Student: The target is H/ACA RNA-protein complex protein Gar1, from Fervidicoccus fontis.
Target sequence: MVKVLLKKLGVIEKVATNNLLLVKITDSKNIPNIGNRVLLPDFRGFGKVMDVIGNVNNPYAVIKPFKKEEDLSKYIGQVLLVDERTFTSRKKK
Starting antibody Fv, the first parent (H: heavy, L: light, each numbered sequentially): VH: EVQLVESGPGLVQPSQSLSITCTVSGFSLTSVNVHWVRQSPGKGLEWLGVILTDSSGAYNAAFISRLSITKDNSKSQVFFKMNSLQPNDTAVYYCDRDIDEENKTGYWGQGTLVTVSA VL: DVLMTQSPLSLPVSLGDQASISCRSSQTINENGGEIQIEWYLQKPGQSPKLLIYKNSNRAYGVPDRFSGSGSGTDFTLKISRVEAEDLGVYYCFQGGQGPPTFGGGTKLEIK

Backbone model:
């Protein structure tokens, strides 16, 4: 069966201002690009990467959900996936 | 030699949980994804989900509320657990892996029949 | 999700005939590295599905050259140039390029 090209981005850790979410990036060596789409584990589109912040050892992705919702705190602990083709390795040359 | 073998209960009572173990050999679960597929008279072949090399699961949306796929890399085992089975969940359940493009070969288990009594 | 519609549902043939099986997707199938993520499987009674074609047109190991896959966009075809008895069974198309993977409903290749 063809390889599913998904990779774990990380787990939603915090709700930020302006309806944004902070995701602790699981693999600090594989940073997503700004504008990348992020998915729920059931392949539903969840949002996009707006920024990557934090230090090299503890990076966070700033995620803007596609769906407007009043209470984003329900997503804390949610795993997000991203298309593997869009990851950038920090050690790639 | 690459091999995948499903081991399941055969018969399940309605509303009970199903557990199937896929035991793999000839490759590492850290290098290759493993998929779950079932085949039934009513729905044909259905892709159910995958356990990724990083141990994340991805799922068919129709099943995600009652399905969990996990693995133990050191034991070369993938675990399939589905809750709340009903008679229309009667199917042959397969595990299969990512295509080996180097050897131009696909690998599927033989499948295990699960019957949910009416 | 991408719906894969196969036609015909049943394809009666005589040995030596050419056979053609169609699979249509409800959405364009995305390419990966310029390669269309379409697969074709043959399932014989009592067996698991066997890979015939991957990436739309590549034959799997040991698959005879009388099998060929082609197509693009939403329209995909498996052709068998000269049907042999060992080719009988149910053929499935499969897509892995768009959203969750999905299978076609199957086409039974059988003797007239």
The structures and binding effects discussed here are computed, not measured, and however plausible they look, they remain predictions. The first mutant carries H:Arg97→Tyr, in CDR-H3. How does it fare?

Tutor: It is a much poorer predicted binder, so the parent stays. In the parent, the backbone of H:Arg97 hydrogen-bonds with the backbone of target Met1. With Tyr, the model finds no placement it trusts, so there are no new contacts to interpret. The swap trades a charged side chain for an aromatic one, but the contacts don't show why that matters.

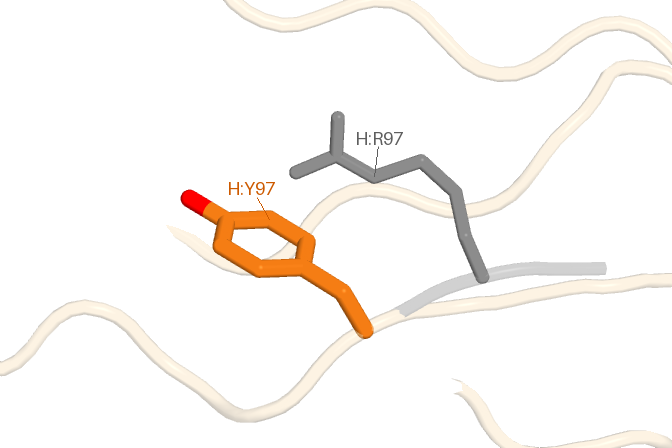
H:Arg97→Tyr, with the old side chain gray and the new one orange; no target residue (blue) is close enough to be drawn. Here and below, any dashes link polar atoms that lie close in one sampled model; the text follows the consensus of the predictions, so the two can differ.

Student: Next door in CDR-H3, what does H:Asp98→Phe do?

Tutor: The calculation strongly disfavors it, and H:Asp98 remains. That Asp sits against target Lys3, an acidic side chain beside a basic one. Phe has no charge to offer the lysine, which may be part of the problem. Again, the mutant gets no reliable pose.

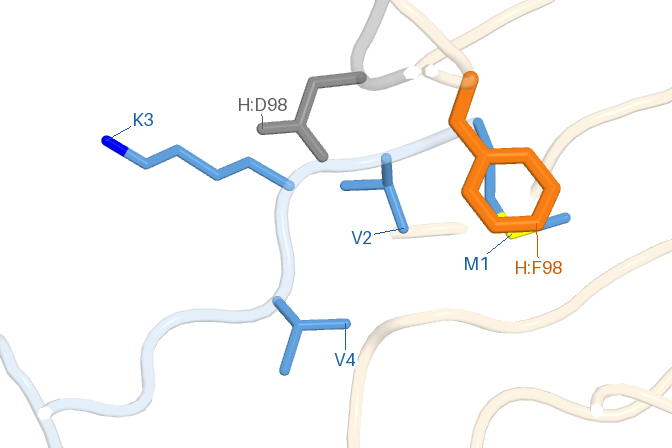
H:Asp98→Phe laid onto the earlier design's pose, near target Met1, Val2, Lys3 and Val4.

Student: Moving to CDR-H2, what about H:Gly57→Ser?

Tutor: This edit is predicted to be very harmful, and it is dropped. Yet the contacts hardly differ: Gly and Ser alike only graze target Pro41 and Leu81. Nothing in them explains the size of the loss.

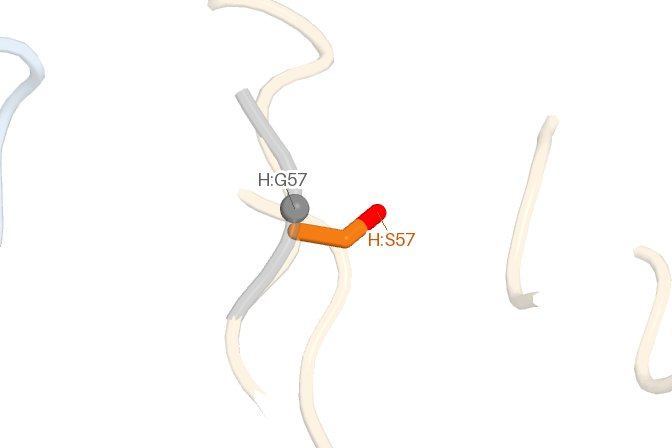
H:Gly57→Ser, with no target residue close enough to be drawn.

Student: And on the light chain, L:Gly33→Arg in CDR-L1?

Tutor: Predicted binding is improved, and this mutant becomes the parent. L:Gly33 has no steady contact with the target. L:Arg33 packs against target Leu5 and forms a salt bridge with target Glu84. Nearby, the L:Asn32 side chain and the L:Gly99 backbone each gain a hydrogen bond to the backbone of target Arg85. The likely reason for the gain is the pairing of opposite charges at Glu84.

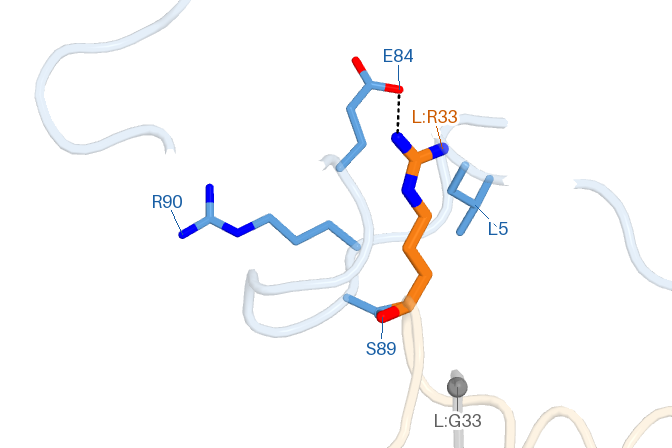
L:Gly33→Arg, with target Leu5, Glu84, Ser89 and Arg90.

Student: With L:Arg33 in place, how does H:Leu52→Phe in CDR-H2 do?

Tutor: Much worse: the mutant is a far poorer predicted binder, and Leu returns. H:Leu52 packs on target Leu6, whereas Phe lands on target Lys8 and Leu81 as the whole pose shifts. H:Asp54 gains a salt bridge with target Lys8, but H:His35 and H:Trp47 both lose their packing on target Met1. Perhaps the larger aromatic ring doesn't fit where Leu does.

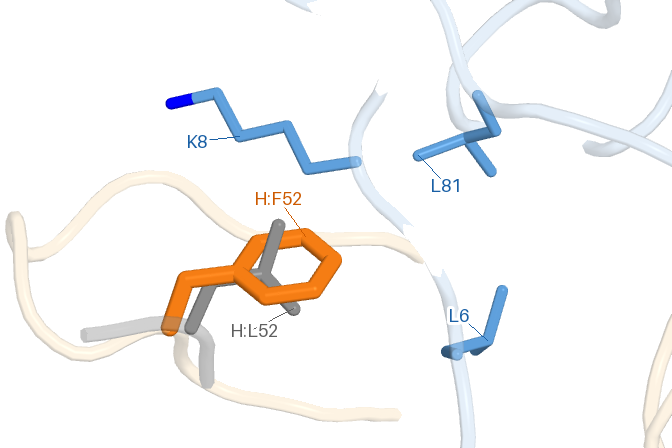
H:Leu52→Phe, the old binder laid onto the new pose, with target Leu6, Lys8 and Leu81.

Student: Back at the CDR-H2 glycine, what does H:Gly57→Val do?

Tutor: It is heavily disfavored by the calculation, so Gly is kept. Val, like Gly, only grazes target Pro41 and Leu81. Elsewhere, L:Tyr41 gains a hydrogen bond to the backbone of target Met1, and the L:Gly96 backbone gains one to target Arg85, while L:Arg33 stops packing on target Leu5. That mixed exchange doesn't account for so large a drop.

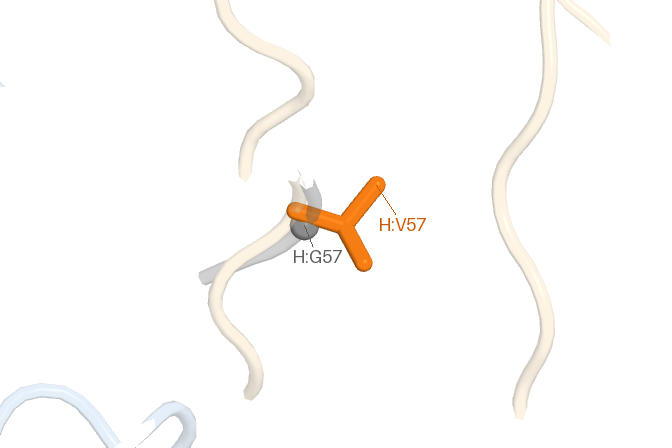
H:Gly57→Val, with no target residue close enough to be drawn.

Student: Two positions along, how about H:Tyr59→Ser?

Tutor: Predicted binding is sharply reduced, and the parent is unchanged. The backbone hydrogen bond between residue 59 and target Pro41 survives, so its loss can't be the cause. What goes is the large aromatic side chain, and H:Ile64 also loses its packing on target Pro41. Ser is probably too small to fill the space Tyr leaves.

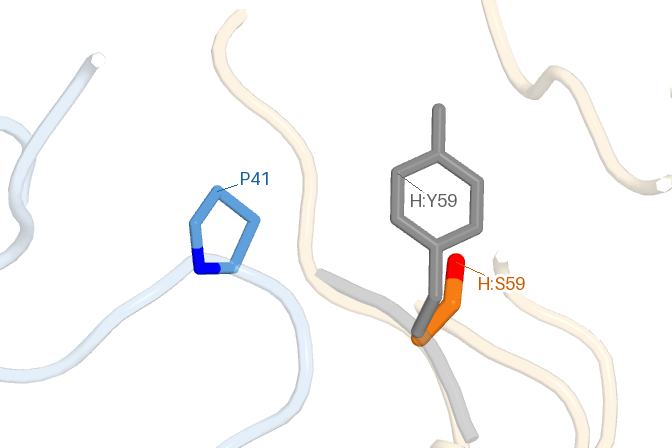
H:Tyr59→Ser, with target Pro41.

Student: The next mutant makes two edits together: H:Ser56→Ala in CDR-H2 and L:Pro100→Trp in CDR-L3. What is the outcome?

Tutor: The pair makes a better predicted binder, and both edits enter the parent. H:Ser56 only grazes target Lys8 and Leu81, while H:Ala56 packs on Lys8, joined there by H:Asp54. L:Trp100 stays on target Phe43, as Pro did, but now as aromatic against aromatic, a plausible source of gain. Two contacts are lost: H:Ala61 on target Asp42, and the L:Asn32 hydrogen bond to target Arg85. Since the edits come together, neither can claim the credit.

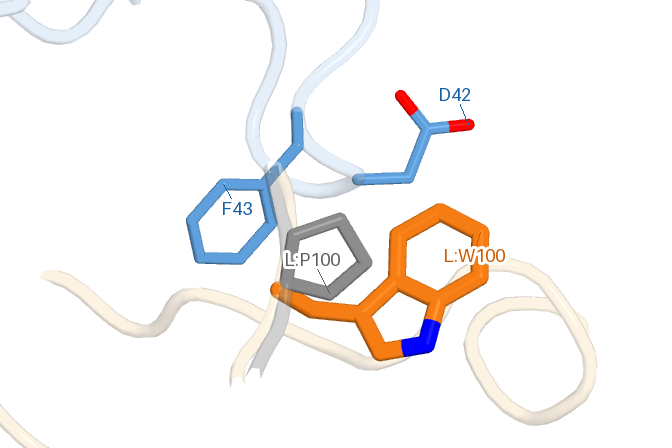
L:Pro100→Trp, from the mutant that also carries H:Ser56→Ala, with target Asp42 and Phe43.

Student: Another pair: H:Leu52→Arg in CDR-H2 with H:Ile99→Thr in CDR-H3?

Tutor: Together they are predicted to be very harmful, and neither is kept. H:Arg52 still packs on target Leu6, reaches target Lys7 and hydrogen-bonds to the backbone of Leu6. H:Thr99 keeps the backbone bond with target Met1 and adds one from its side chain. But the L:Arg33 salt bridge with target Glu84 disappears, as does the L:Gly99 bond to target Arg85. Placing Arg beside a target lysine may also cost something through like charges, though the pair can't be separated.

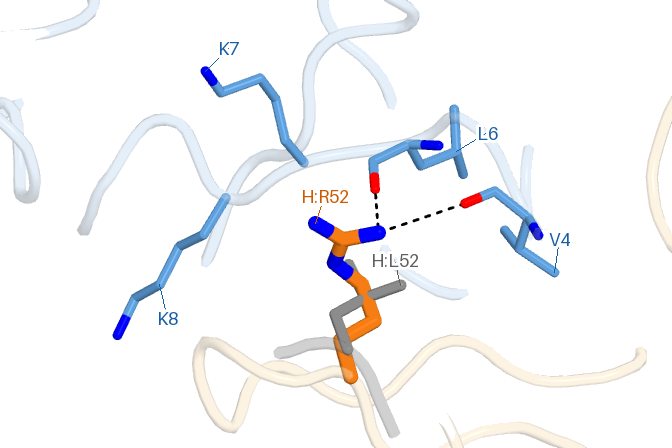
H:Leu52→Arg, from the mutant that also carries H:Ile99→Thr, with target Val4, Leu6, Lys7 and Lys8.

Student: H:Leu52→Phe comes up again, now alongside H:Ala56 and L:Trp100. Does the new parent change the answer?

Tutor: No, it is still a far poorer predicted binder, and Leu stays. Phe again leaves target Leu6 for target Leu81. H:Trp47 gains packing on target Val4, but H:Asp54 loses its hydrogen bond to the backbone of target Lys8, and L:Gly99 loses its own to target Arg85. As before, the ring's size seems a poor match for this spot.

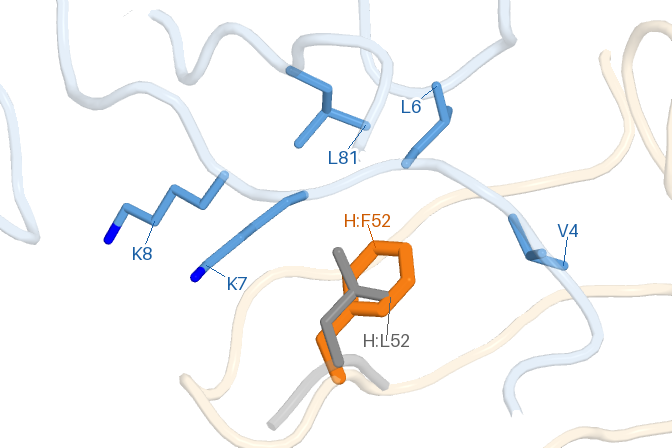
H:Leu52→Phe in the newer parent, with target Val4, Leu6, Lys7, Lys8 and Leu81.

Student: What of H:Gly57→Thr, at the position where Ser and Val were tried?

Tutor: It is predicted to be harmless: binding is about the same, and the parent keeps Gly. Thr grazes target Pro41 and Leu81 just as Gly does. Thr is larger than Ser and close to Val in size, so bulk alone can't explain the earlier losses. Those mutants were also built on earlier parents, which muddies the comparison.

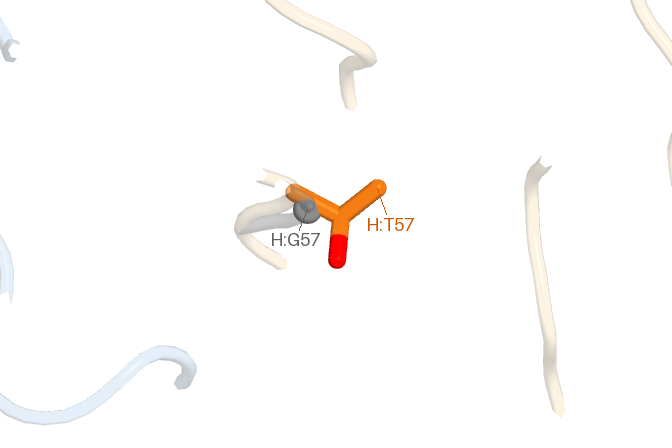
H:Gly57→Thr, with no target residue close enough to be drawn.

Student: In CDR-L3, what does L:Phe94→Leu do?

Tutor: The calculation favors it, and L:Leu94 joins the parent. Both side chains pack on target Met1 and Val2, so the greasy contact is preserved. Around it, H:Asp96 gains a hydrogen bond to the backbone of Met1 and L:Pro101 packs on Val2, while H:Ile99 loses its packing on Met1. Perhaps the smaller, flexible Leu suits these aliphatic neighbors better than a flat ring.

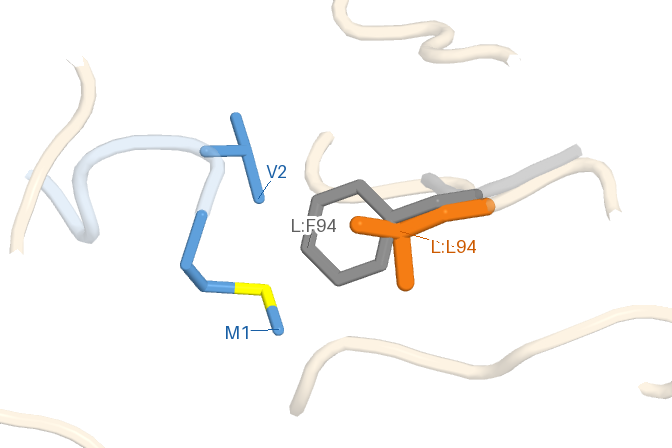
L:Phe94→Leu, with target Met1 and Val2.

Student: Returning to CDR-H3, how does H:Asp98→Met fare?

Tutor: It is a much poorer predicted binder, so Asp stays. Met still packs on target Lys3, but the pose shifts. H:Asp96 loses its hydrogen bond to target Met1, L:Gln37 its packing on target Val2, and L:Gly99 its bond to target Arg85. Like Phe, Met lacks the negative charge, consistent with Lys3 preferring an acidic partner.

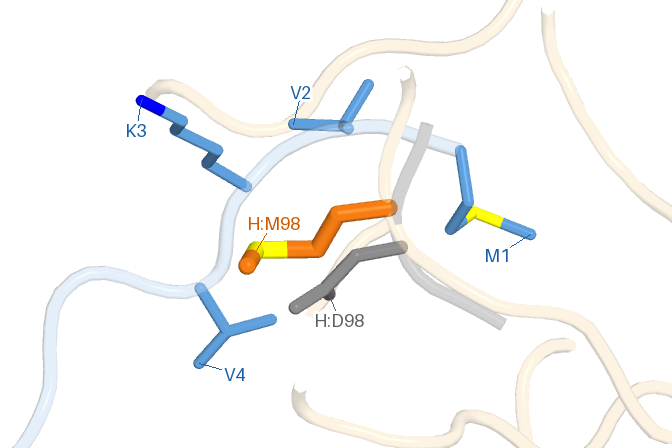
H:Asp98→Met, with target Met1, Val2, Lys3 and Val4.

Student: And its neighbor, H:Ile99→Asp?

Tutor: Predicted binding is essentially unchanged, and the parent keeps Ile. The backbone bond with target Met1 holds, and Asp adds packing and a side-chain hydrogen bond there. Against that, L:Gln37 stops packing on target Val2 and L:Glu39 loses its hydrogen bond to Val2's backbone. The gains and losses may roughly cancel.

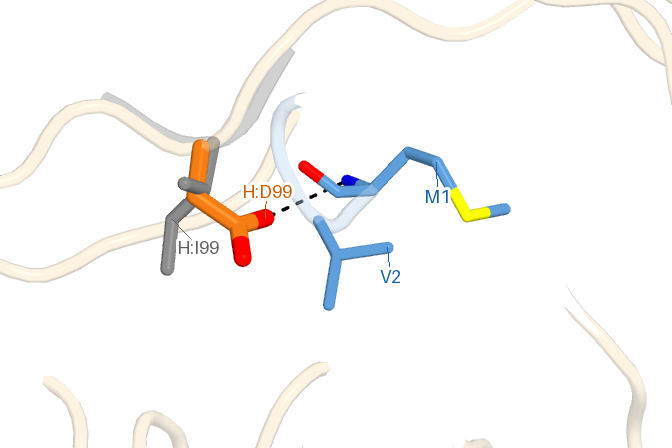
H:Ile99→Asp, with target Met1 and Val2.

Student: Then a pair: H:Leu52→Gln in CDR-H2 and L:Gly96→Thr in CDR-L3?

Tutor: The two together leave predicted binding greatly reduced, and both are discarded. H:Gln52 still packs on target Leu6, and the L:Thr96 backbone gains a hydrogen bond to target Arg85. However, H:Asp96 and H:Trp108 lose their packing on target Met1. A polar Gln may suit greasy Leu6 less well than Leu does, but the mutant can't say which edit does the damage.

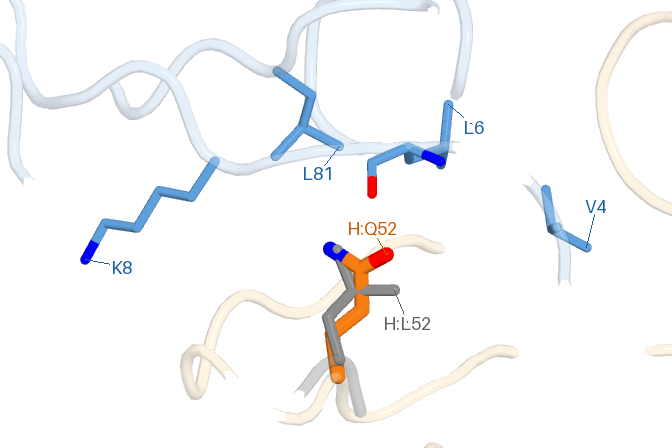
H:Leu52→Gln, from the mutant that also carries L:Gly96→Thr, with target Val4, Leu6, Lys8 and Leu81.

Student: What about H:Ala58→Gly in CDR-H2?

Tutor: It makes no real difference to predicted binding, and Ala stays. Ala packs on target Phe43, which Gly merely grazes, while H:Ala61 regains packing on target Asp42. Ala's small methyl group apparently contributes little here.

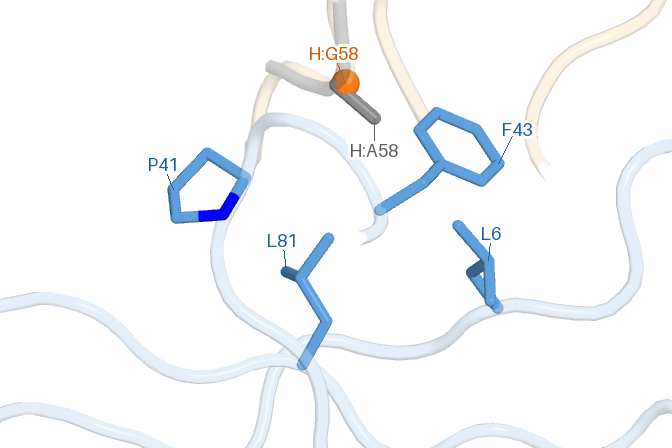
H:Ala58→Gly, with target Leu6, Pro41, Phe43 and Leu81.

Student: So which design stands at the end?

Tutor: The parent with L:Arg33, H:Ala56, L:Trp100 and L:Leu94, which is a far better predicted binder than the start.
Best design (H: and L: chains): VH: EVQLVESGPGLVQPSQSLSITCTVSGFSLTSVNVHWVRQSPGKGLEWLGVILTDSAGAYNAAFISRLSITKDNSKSQVFFKMNSLQPNDTAVYYCDRDIDEENKTGYWGQGTLVTVSA VL: DVLMTQSPLSLPVSLGDQASISCRSSQTINENRGEIQIEWYLQKPGQSPKLLIYKNSNRAYGVPDRFSGSGSGTDFTLKISRVEAEDLGVYYCLQGGQGWPTFGGGTKLEIK

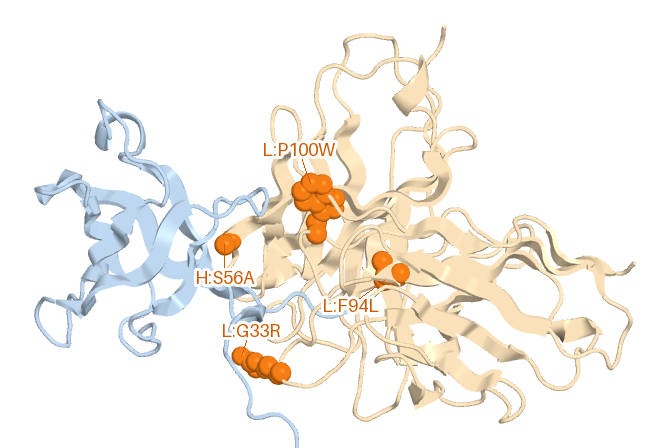
The whole complex, target pale blue and binder pale orange, with the side chains that differ from the start as orange spheres.

Student: What does this target want from a binder, then?

Tutor: The predictions favor a binder that wraps the target's first residues, Met1 to Lys8, and also reaches Pro41 to Phe43 and Glu84 to Arg85. At H:52, they favor Leu against target Leu6: Phe fails twice on its own, and Arg and Gln fail in company. At H:98, they favor an acidic Asp facing Lys3, over Phe or Met. H:Tyr59 is best left aromatic rather than cut to Ser, and H:Arg97 is best not swapped for Tyr.

On the light chain, a basic Arg at L:33 suits Glu84, and Leu at L:94 suits Met1 and Val2. Trp at L:100 against Phe43 and Ala at H:56 against Lys8 look good as a pair, with their separate shares unknown. H:58 accepts Gly, and H:99 accepts Asp, at no clear gain. H:57 calls for caution: Gly and Thr do equally well, Ser and Val do badly, and the contacts don't reveal why.